A nanobody against a Clostridium GntR family transcriptional regulator

The starting design is a nanobody of 112 residues that sets its three CDR loops and part of its framework against helices and loops of a GntR family transcriptional regulator from Clostridium. Every structure and every effect on binding described here comes from computation, not from experiment.

Target sequence: MLRVDPRSSTPIYKQIEFRIKELILKGALKSGEKLPSVREMAVLLTINPNTISKAYGNLEREGIIETLRGKGTFITANYKGSVDEKKMEYIREVLKTIILEASYSGIDKEEFINIVKQIFSEIRSEKV

Starting nanobody: EVQLVESGGGLVQAGGSLRLSCVASGITVSNSLIAWYRQPPGNERDWVATIGLGGTLYADSVKGRFTVSRDNAKNTLYLQMNSLEPEDTATYYCWDWFTDIWGQGTLVTVSS

Here is the predicted structure of the unmutated complex.
């Protein structure tokens, strides 16, 4: 099973960031839920605490988690991503790259939109 | 296909003990980050305990009473629950952090 993959071209701290974000979007990690501390997560994953600290720092800067002194680290209570101009521009650039690759592979607009719809459904699936 | 199957739930009197099992397939428990959650009747899911590659964590409400362990040969996690209280009444689930797979749950009822 995939854990954190040290052979991936994606740095380990980014893999952790992505996984936490994905779990929040899927509802597996709920708003206000407590996360393990940097030290605890490092032990759980057998990863250098500095790597966890970097991932948590980035997530905190994005407003996805918050650390309350003496209380712990939590998923932000009212997390609903807000989009500033920089974040919107980043999203547009990445999406443009993906659309170009899809076009060269023969995926037309309609097919691409259906793929996007399917991915939204996969991310937003709820557990029984 | 990844699958988690809980078992061992039942009716137990306060002060009693019960051991739950979570049998995994499609993943290897020794390389997984798996949590126990519980959902009391009519309430939200509560985190209970997590076992990872290098250690375990417990919710304050269960520390000292519950112990998570694993049997790698059987690809199974266990939740040993001692000194049970009526507040421990819930459906207990195991959840794999890496795959986001939940088991079906096993009901524990603690009577006074």
């Amino acid at each position: 099973m995939l854990r954190v993959d040290p052979r991936s071209s994606t740095p380990i701290y980014k893999q952790i960031e992505f996984r936490i974000k994905e779990l929040i979007l899927k509802g597996a990690l709920k708003s206000g839920e407590k996360l393990p501390s940097v030290r605890e997560m490092a032990v759980l994953l057998t990863i250098n605490p500095n790597t966890i600290s970097k991932a948590y720092g980035n997530l905190e800067r994005e407003g996805i988690i918050e650390t309350l002194r003496g209380k712990g680290t939590f998923i932000t209570a009212n997390y609903k991503g807000s989009v500033d101009e920089k974040k919107m521009e980043y999203i547009r650039e990445v999406l443009k790259t993906i659309i170009l690759e899809a076009s060269y592979s023969g995926i037309d607009k309609e097919e691409f939109i259906n793929i996007v719809k399917q991915i939204f459904s996969e991310i937003r699936s709820e557990k029984v | 296909e990844v699958q988690l199957v809980e078992s061992g739930g039942g009716l137990v009197q306060a002060g009693g003990s019960l051991r739950l099992s979570c049998v995994a397939s499609g993943i290897t428990v020794s390389n997984s980050l798996i949590a126990w959650y519980r959902q009391p009747p009519g309430n939200e899911r509560d985190w209970v305990a997590t076992i990872g590659l290098g250690g375990t964590l417990y919710a304050d409400s269960v520390k000292g009473r519950f112990t998570v362990s694993r049997d790698n040969a059987k690809n199974t996690l266990y939740l040993q629950m001692n000194s049970l209280e009526p507040e421990d009444t819930a459906t207990y689930y195991c959840w794999d952090w890496f795959t986001d797979i939940w088991g079906q749950g096993t009901l524990v009822t603690v009577s006074s």

Residues are numbered sequentially along each chain, without an antibody numbering scheme. In CDR3, W95, W97 and D100 gather around the target's L23, while F98 lies between the target's N-terminus and its L45. The nanobody's L33, T50 and L57 surround the target's L44, and the CDR2 backbone hydrogen-bonds to that of V43 and L44. CDR1 reaches the target's R3, and framework Y37 forms a hydrogen bond with the target's E33. Each candidate is compared with its parent, the best design up to that point.

1. The first candidate is N31→K + I51→P. In CDR1, N31 makes a backbone hydrogen bond to the target's R3; in CDR2, I51 grazes the target's L44. Carrying these mutations, the binder is predicted to attach far less firmly. No reliable binding mode emerges. Lysine may be repelled by R3, and proline may distort the strand leading into CDR2, but the two effects cannot be separated.

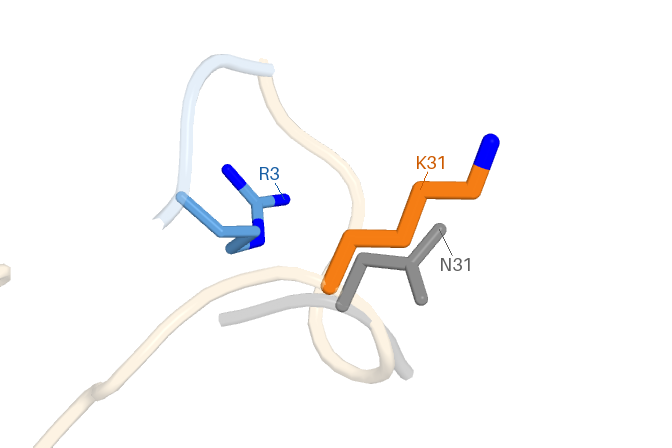
N31→K laid onto the parent's pose near the target's R3, with the old side chain gray, the new one orange and target residues blue. The close-ups each come from a single predicted structure, whose polar contacts are dashed; the text counts only contacts that most of the models share.

2. S32→Y + F98→I alters CDR1 and CDR3. S32 hydrogen-bonds to the target's R3, while F98 rests against M1, R3 and L45 and makes a backbone hydrogen bond to R19. This variant is predicted to be much less able to bind, and it cannot be placed on the target with confidence. Branched isoleucine may be a poor substitute for a flat ring, or tyrosine may be too large for the serine's space.

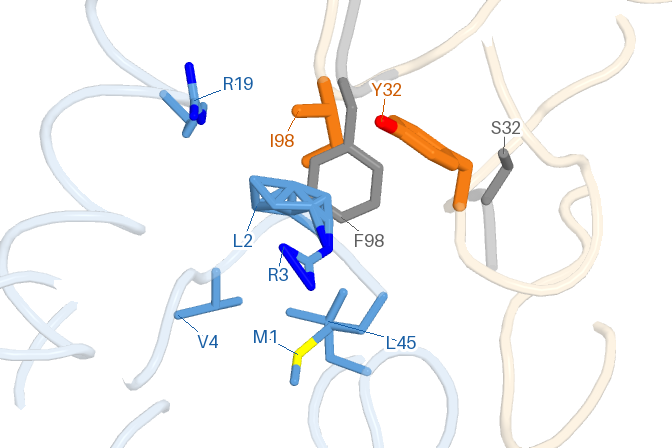
S32→Y + F98→I, with the target's M1 to V4, R19 and L45.

3. L53→R + G55→Y falls within CDR2, where L53 shares a main-chain hydrogen bond with the target's L44 and G55 lightly brushes V43 and L44. There is reason to expect that the pair makes binding far weaker. The model settles on no dependable complex. Glycine permits tight turns that tyrosine could strain, although this candidate alone does not exclude a cost from the arginine.

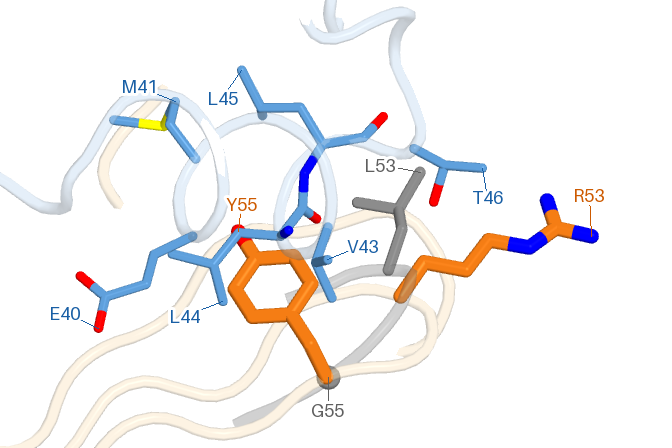
L53→R + G55→Y laid onto the parent's pose, beside the target's E40, M41 and V43 to T46.

4. N31→W + S32→K replaces both CDR1 residues that hydrogen-bond to the target's R3. With these mutations, the modelled association seems to deteriorate sharply, and the nanobody's position becomes uncertain. A bulky indole and a positive charge beside an arginine are each plausible causes.

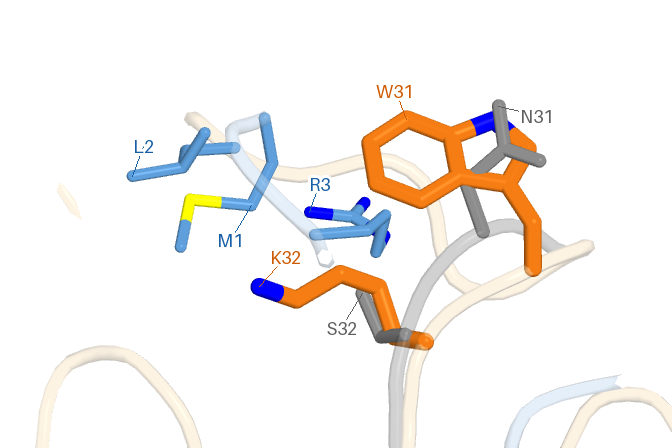
N31→W + S32→K laid onto the parent's pose, near the target's M1, L2 and R3.

5. L53→R + D100→N combines changes in CDR2 and CDR3. L53 bonds through its backbone to the target's L44, and D100 lies against the target's L23 and K26. Carrying both mutations, the binder is expected to attach more firmly, and this candidate becomes the parent. R53 keeps the backbone bond, and N100 retains L23 but leaves K26. Elsewhere, the nanobody's L33 gains contact with the target's L45, and its Y37 settles against E33. A small reseating of the interface may explain the gain, which cannot be assigned to either mutation. Since arginine is tolerated here, G55→Y becomes the likelier difficulty in candidate 3.

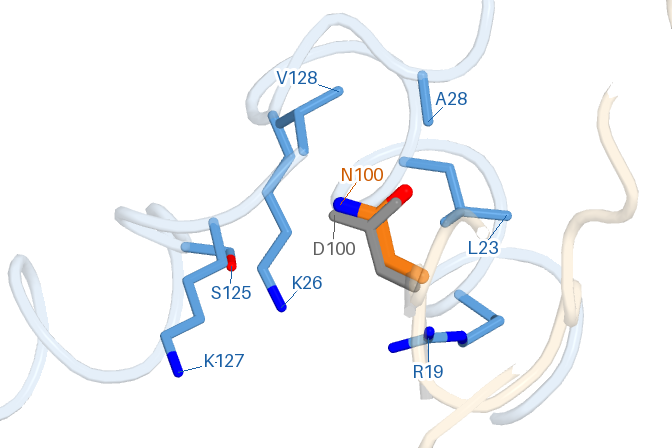
D100→N, with target residues including R19, L23, K26 and A28.

6. L33→H changes a CDR1 leucine that nestles against the target's L44 and L45. The variant is predicted to leave the binder less able to bind, so leucine stays. Histidine still touches both residues, which suggests that the loss lies in chemistry: a polar imidazole is costly to remove from water, and leucine side chains offer it no hydrogen bonds in return.

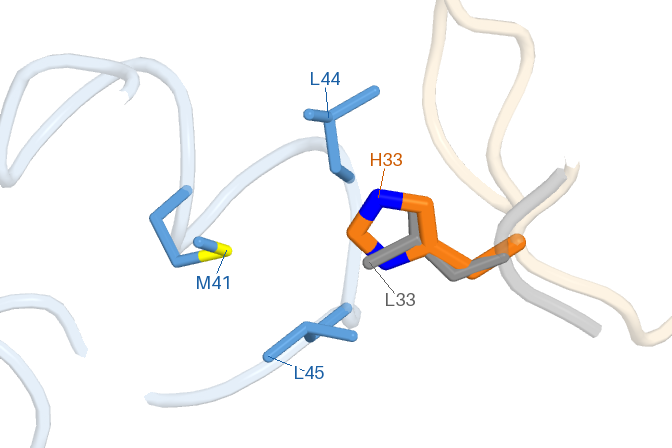
L33→H beside the target's M41, L44 and L45.

7. Next comes S32→R + W97→R. In this parent, S32 only skims the target's R3, whereas W97 covers R19, I20 and L23 and makes a backbone hydrogen bond to R19. Binding is expected to be much weaker, and no credible arrangement of the two proteins is found. Both mutations bring positive charge toward target arginines, and one also strips an aromatic ring from a largely nonpolar patch; either feature could be responsible.

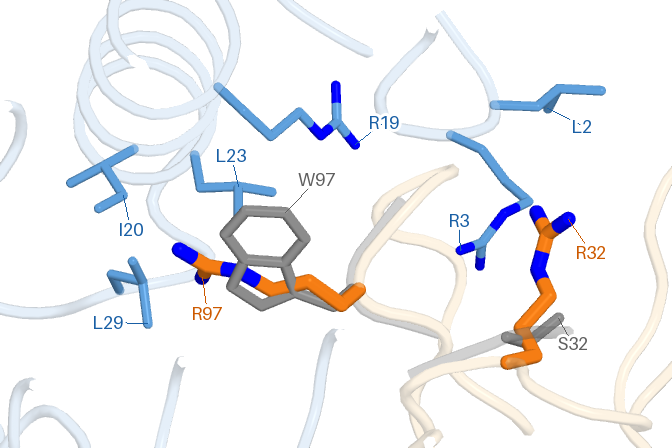
S32→R + W97→R laid onto the parent's pose, with target residues including R3, R19, I20 and L23.

8. G52→S adds a small side chain to a CDR2 glycine in marginal contact with the target's L44. In the model, it appears to impair binding severely, leaving no well-defined complex. So slight a contact does not explain so large a loss. The loop probably needs glycine's small size or conformational freedom to present its neighboring backbone to the target.

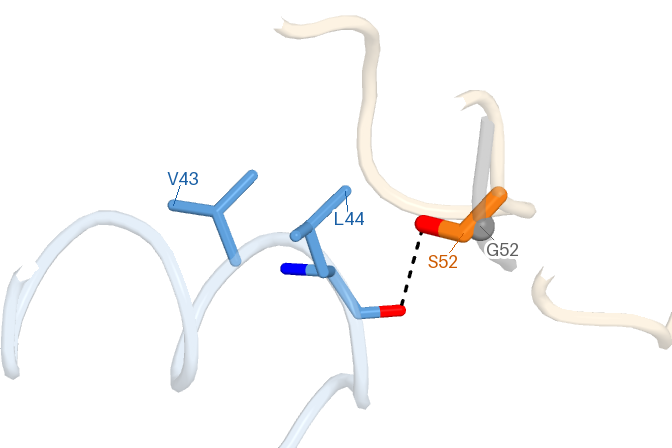
G52→S next to the target's V43 and L44.

9. L33→M + G52→V exchanges the leucine lying on the target's L44 and L45 and the glycine at the edge of L44. With this pair, the computed association deteriorates greatly, and no contacts can be assigned with confidence. Given the result with serine, the larger valine at position 52 is the likely cause, and little can be concluded about methionine.

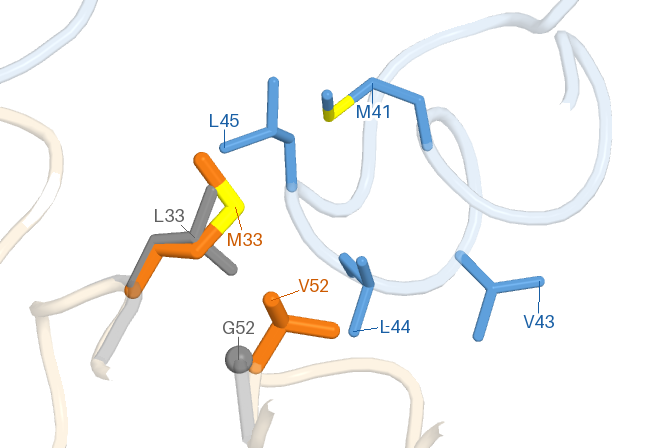
L33→M + G52→V laid onto the parent's pose, with the target's M41, V43, L44 and L45.

10. T50→M + F98→W enlarges two side chains. T50 in CDR2 touches the target's L44; F98 now lies against L2, R3, V4 and L45, with its backbone bond to R19. Carrying the pair, the binder is predicted to hold the target more firmly, and both mutations pass into the parent. M50 reaches the target's P36 as well as L44, while W98 preserves the phenylalanine's contacts and adds packing against R19. Each seems to cover more surface, though their separate contributions are unknown.

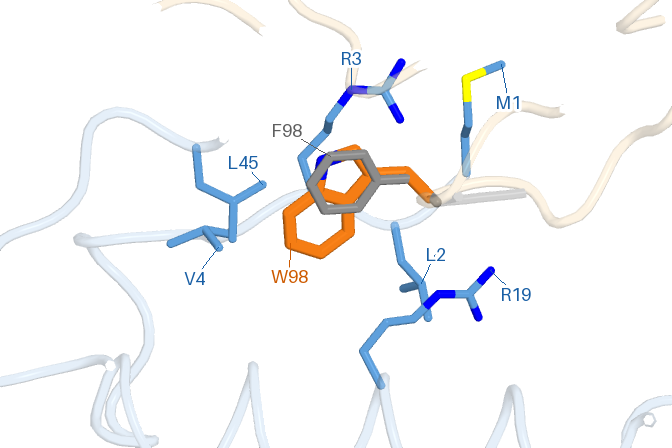
F98→W among the target's M1 to V4, R19 and L45.

11. W97→F alters the CDR3 ring that sits over the target's R19, I20 and L23. The variant is predicted to be better able to bind and becomes the new parent. Phenylalanine meets the same residues and keeps the backbone bond to R19, so the contacts alone do not account for the improvement. A smaller, wholly nonpolar ring may fit this helix face more comfortably.

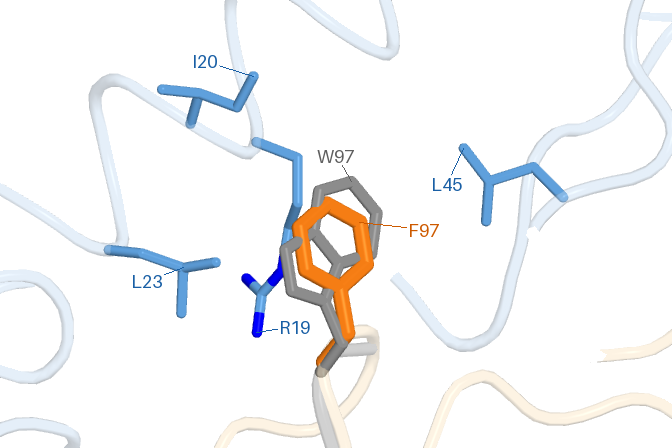
W97→F with the target's R19, I20, L23 and L45.

12. G52→D + G55→D replaces two CDR2 glycines, both just within reach of the target's L44, with G55 also near V43. There is reason to expect far weaker binding. No trustworthy binding geometry results. Carboxylates are poorly suited to this nonpolar surface, and the outcome agrees with earlier signs that these positions accept side chains poorly.

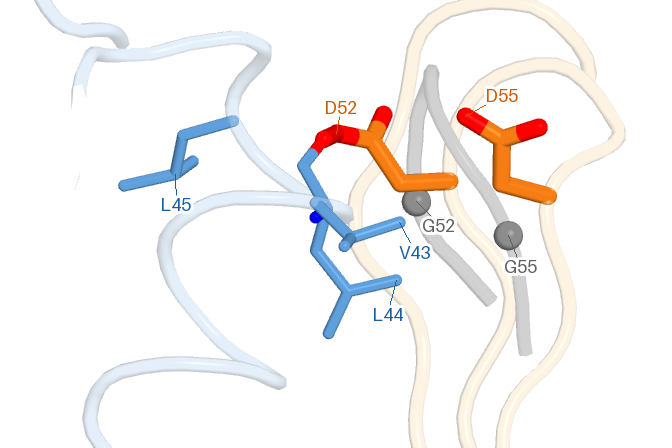
G52→D + G55→D near the target's V43, L44 and L45.

13. L33→V + W98→E affects two neighbors of the target's L45. L33 also touches L44, and W98 spreads across M1 to V4 and R19. The combination appears, by computation, to impair binding greatly, and the model cannot seat the nanobody reliably. Trading a broad indole for a charged side chain probably sacrifices much packing, and the shorter valine may add to the loss.

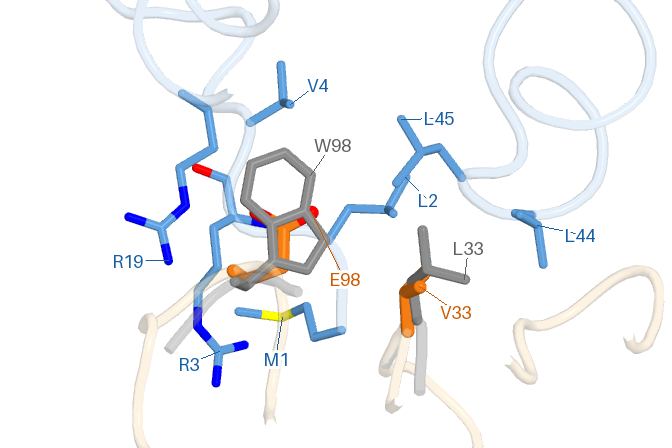
L33→V + W98→E with the target's M1 to V4, R19, L44 and L45.

14. T56→S + F97→Y removes a methyl group in CDR2 and adds a hydroxyl in CDR3. T56 scarcely meets the target's L44, while F97 presses on R19, I20 and L23. With these mutations, the predicted association deteriorates drastically, and no convincing complex remains. Burial of the tyrosine hydroxyl is a plausible cause, consistent with the preference for phenylalanine over tryptophan, but an effect of serine on CDR2 cannot be excluded.

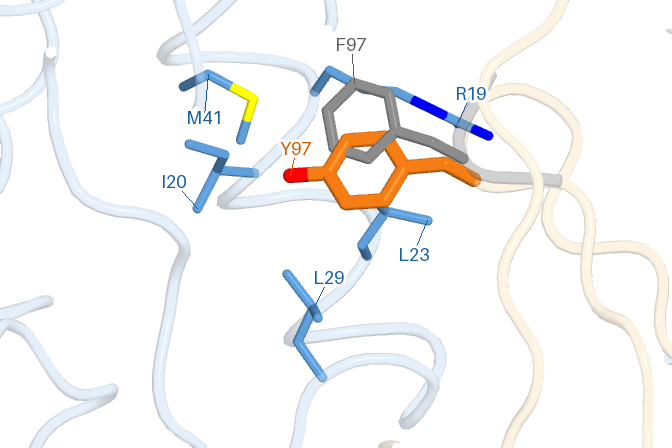
F97→Y among the target's R19, I20, L23, L29 and M41.

15. N31→L + N100→F makes two asparagines hydrophobic. N31 now has only a glancing contact with the target's R3, and N100 leans on L23. Carrying both mutations, the binder is expected to attach far less firmly, with its placement unresolved. The parent's contacts offer no clear explanation; phenylalanine may crowd the rings already around L23, or either change may reshape its loop.

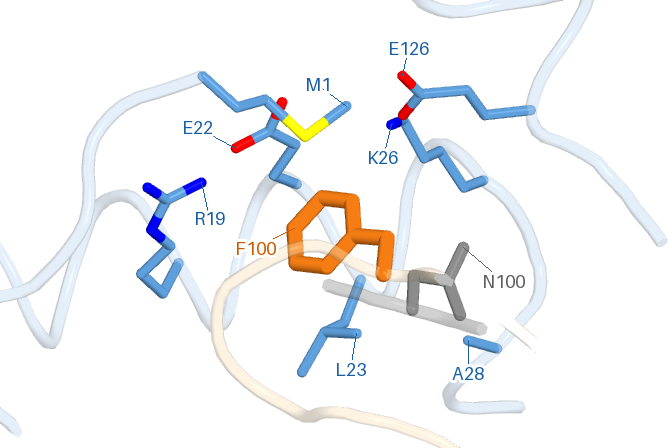
N100→F, with target residues including R19, E22, L23 and K26.

16. In L57→I + T99→S, the CDR2 leucine rests on the target's P36, E40 and L44, and the CDR3 threonine sits at the fringe of M1, L2 and R19. This variant is predicted to be about as able to bind as the parent, which is retained. I57 keeps the same partners, S99 stays peripheral while also brushing the target's E126, and framework R45 gains a backbone hydrogen bond to the target's K30. Both mutations preserve side-chain character, which probably explains the lack of a net effect.

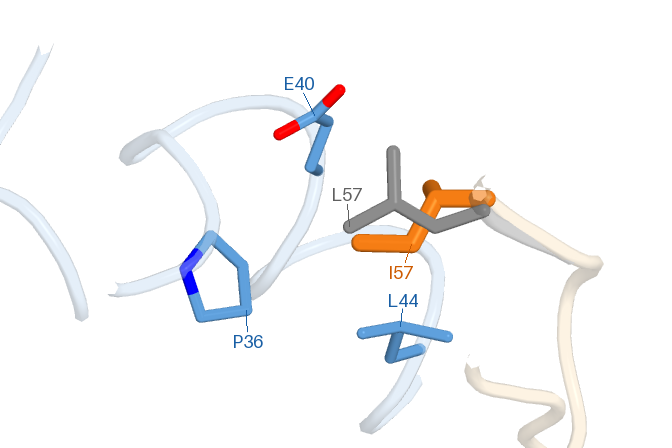
L57→I against the target's P36, E40 and L44.

The best design overall is candidate 11, which carries T50→M + L53→R + W97→F + F98→W + D100→N. Its interface is modelled with confidence, and it is predicted to bind far better than the starting design.

Final nanobody: EVQLVESGGGLVQAGGSLRLSCVASGITVSNSLIAWYRQPPGNERDWVAMIGRGGTLYADSVKGRFTVSRDNAKNTLYLQMNSLEPEDTATYYCWDFWTNIWGQGTLVTVSS

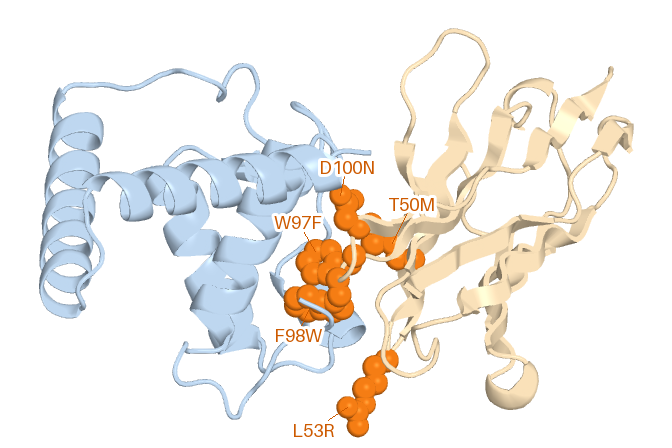
The whole final complex, with the target pale blue, the nanobody pale orange and the side chains that differ from the start as orange spheres.

The predictions favor a binder that covers two largely nonpolar patches on this target. At the first, formed by the target's R19, I20, L23 and A28 and its nearby N-terminus, CDR3 supplies the rings of W95, F97 and W98. Phenylalanine is preferred to tryptophan at position 97, the only gain traced to a single mutation. W98 is favored together with M50, and N100 together with R53. At the second patch, around the target's P36, L44 and L45, the predictions favor nonpolar side chains: leucine at 33, methionine at 50, and leucine or isoleucine at 57. Main-chain hydrogen bonds from positions 53 and 54 hold CDR2 to the target's L44 and V43, while framework Y37, R45 and W47 add hydrogen bonds along the target loop from G27 to K34.

The predictions also favor keeping glycine at nanobody position 52, and probably at 55. They disfavor histidine at 33 and, less certainly because the mutations came in pairs, charged or hydroxyl-bearing residues at 97, loss of the ring at 98, bulky or positive residues at 31 and 32, and a large ring at 100.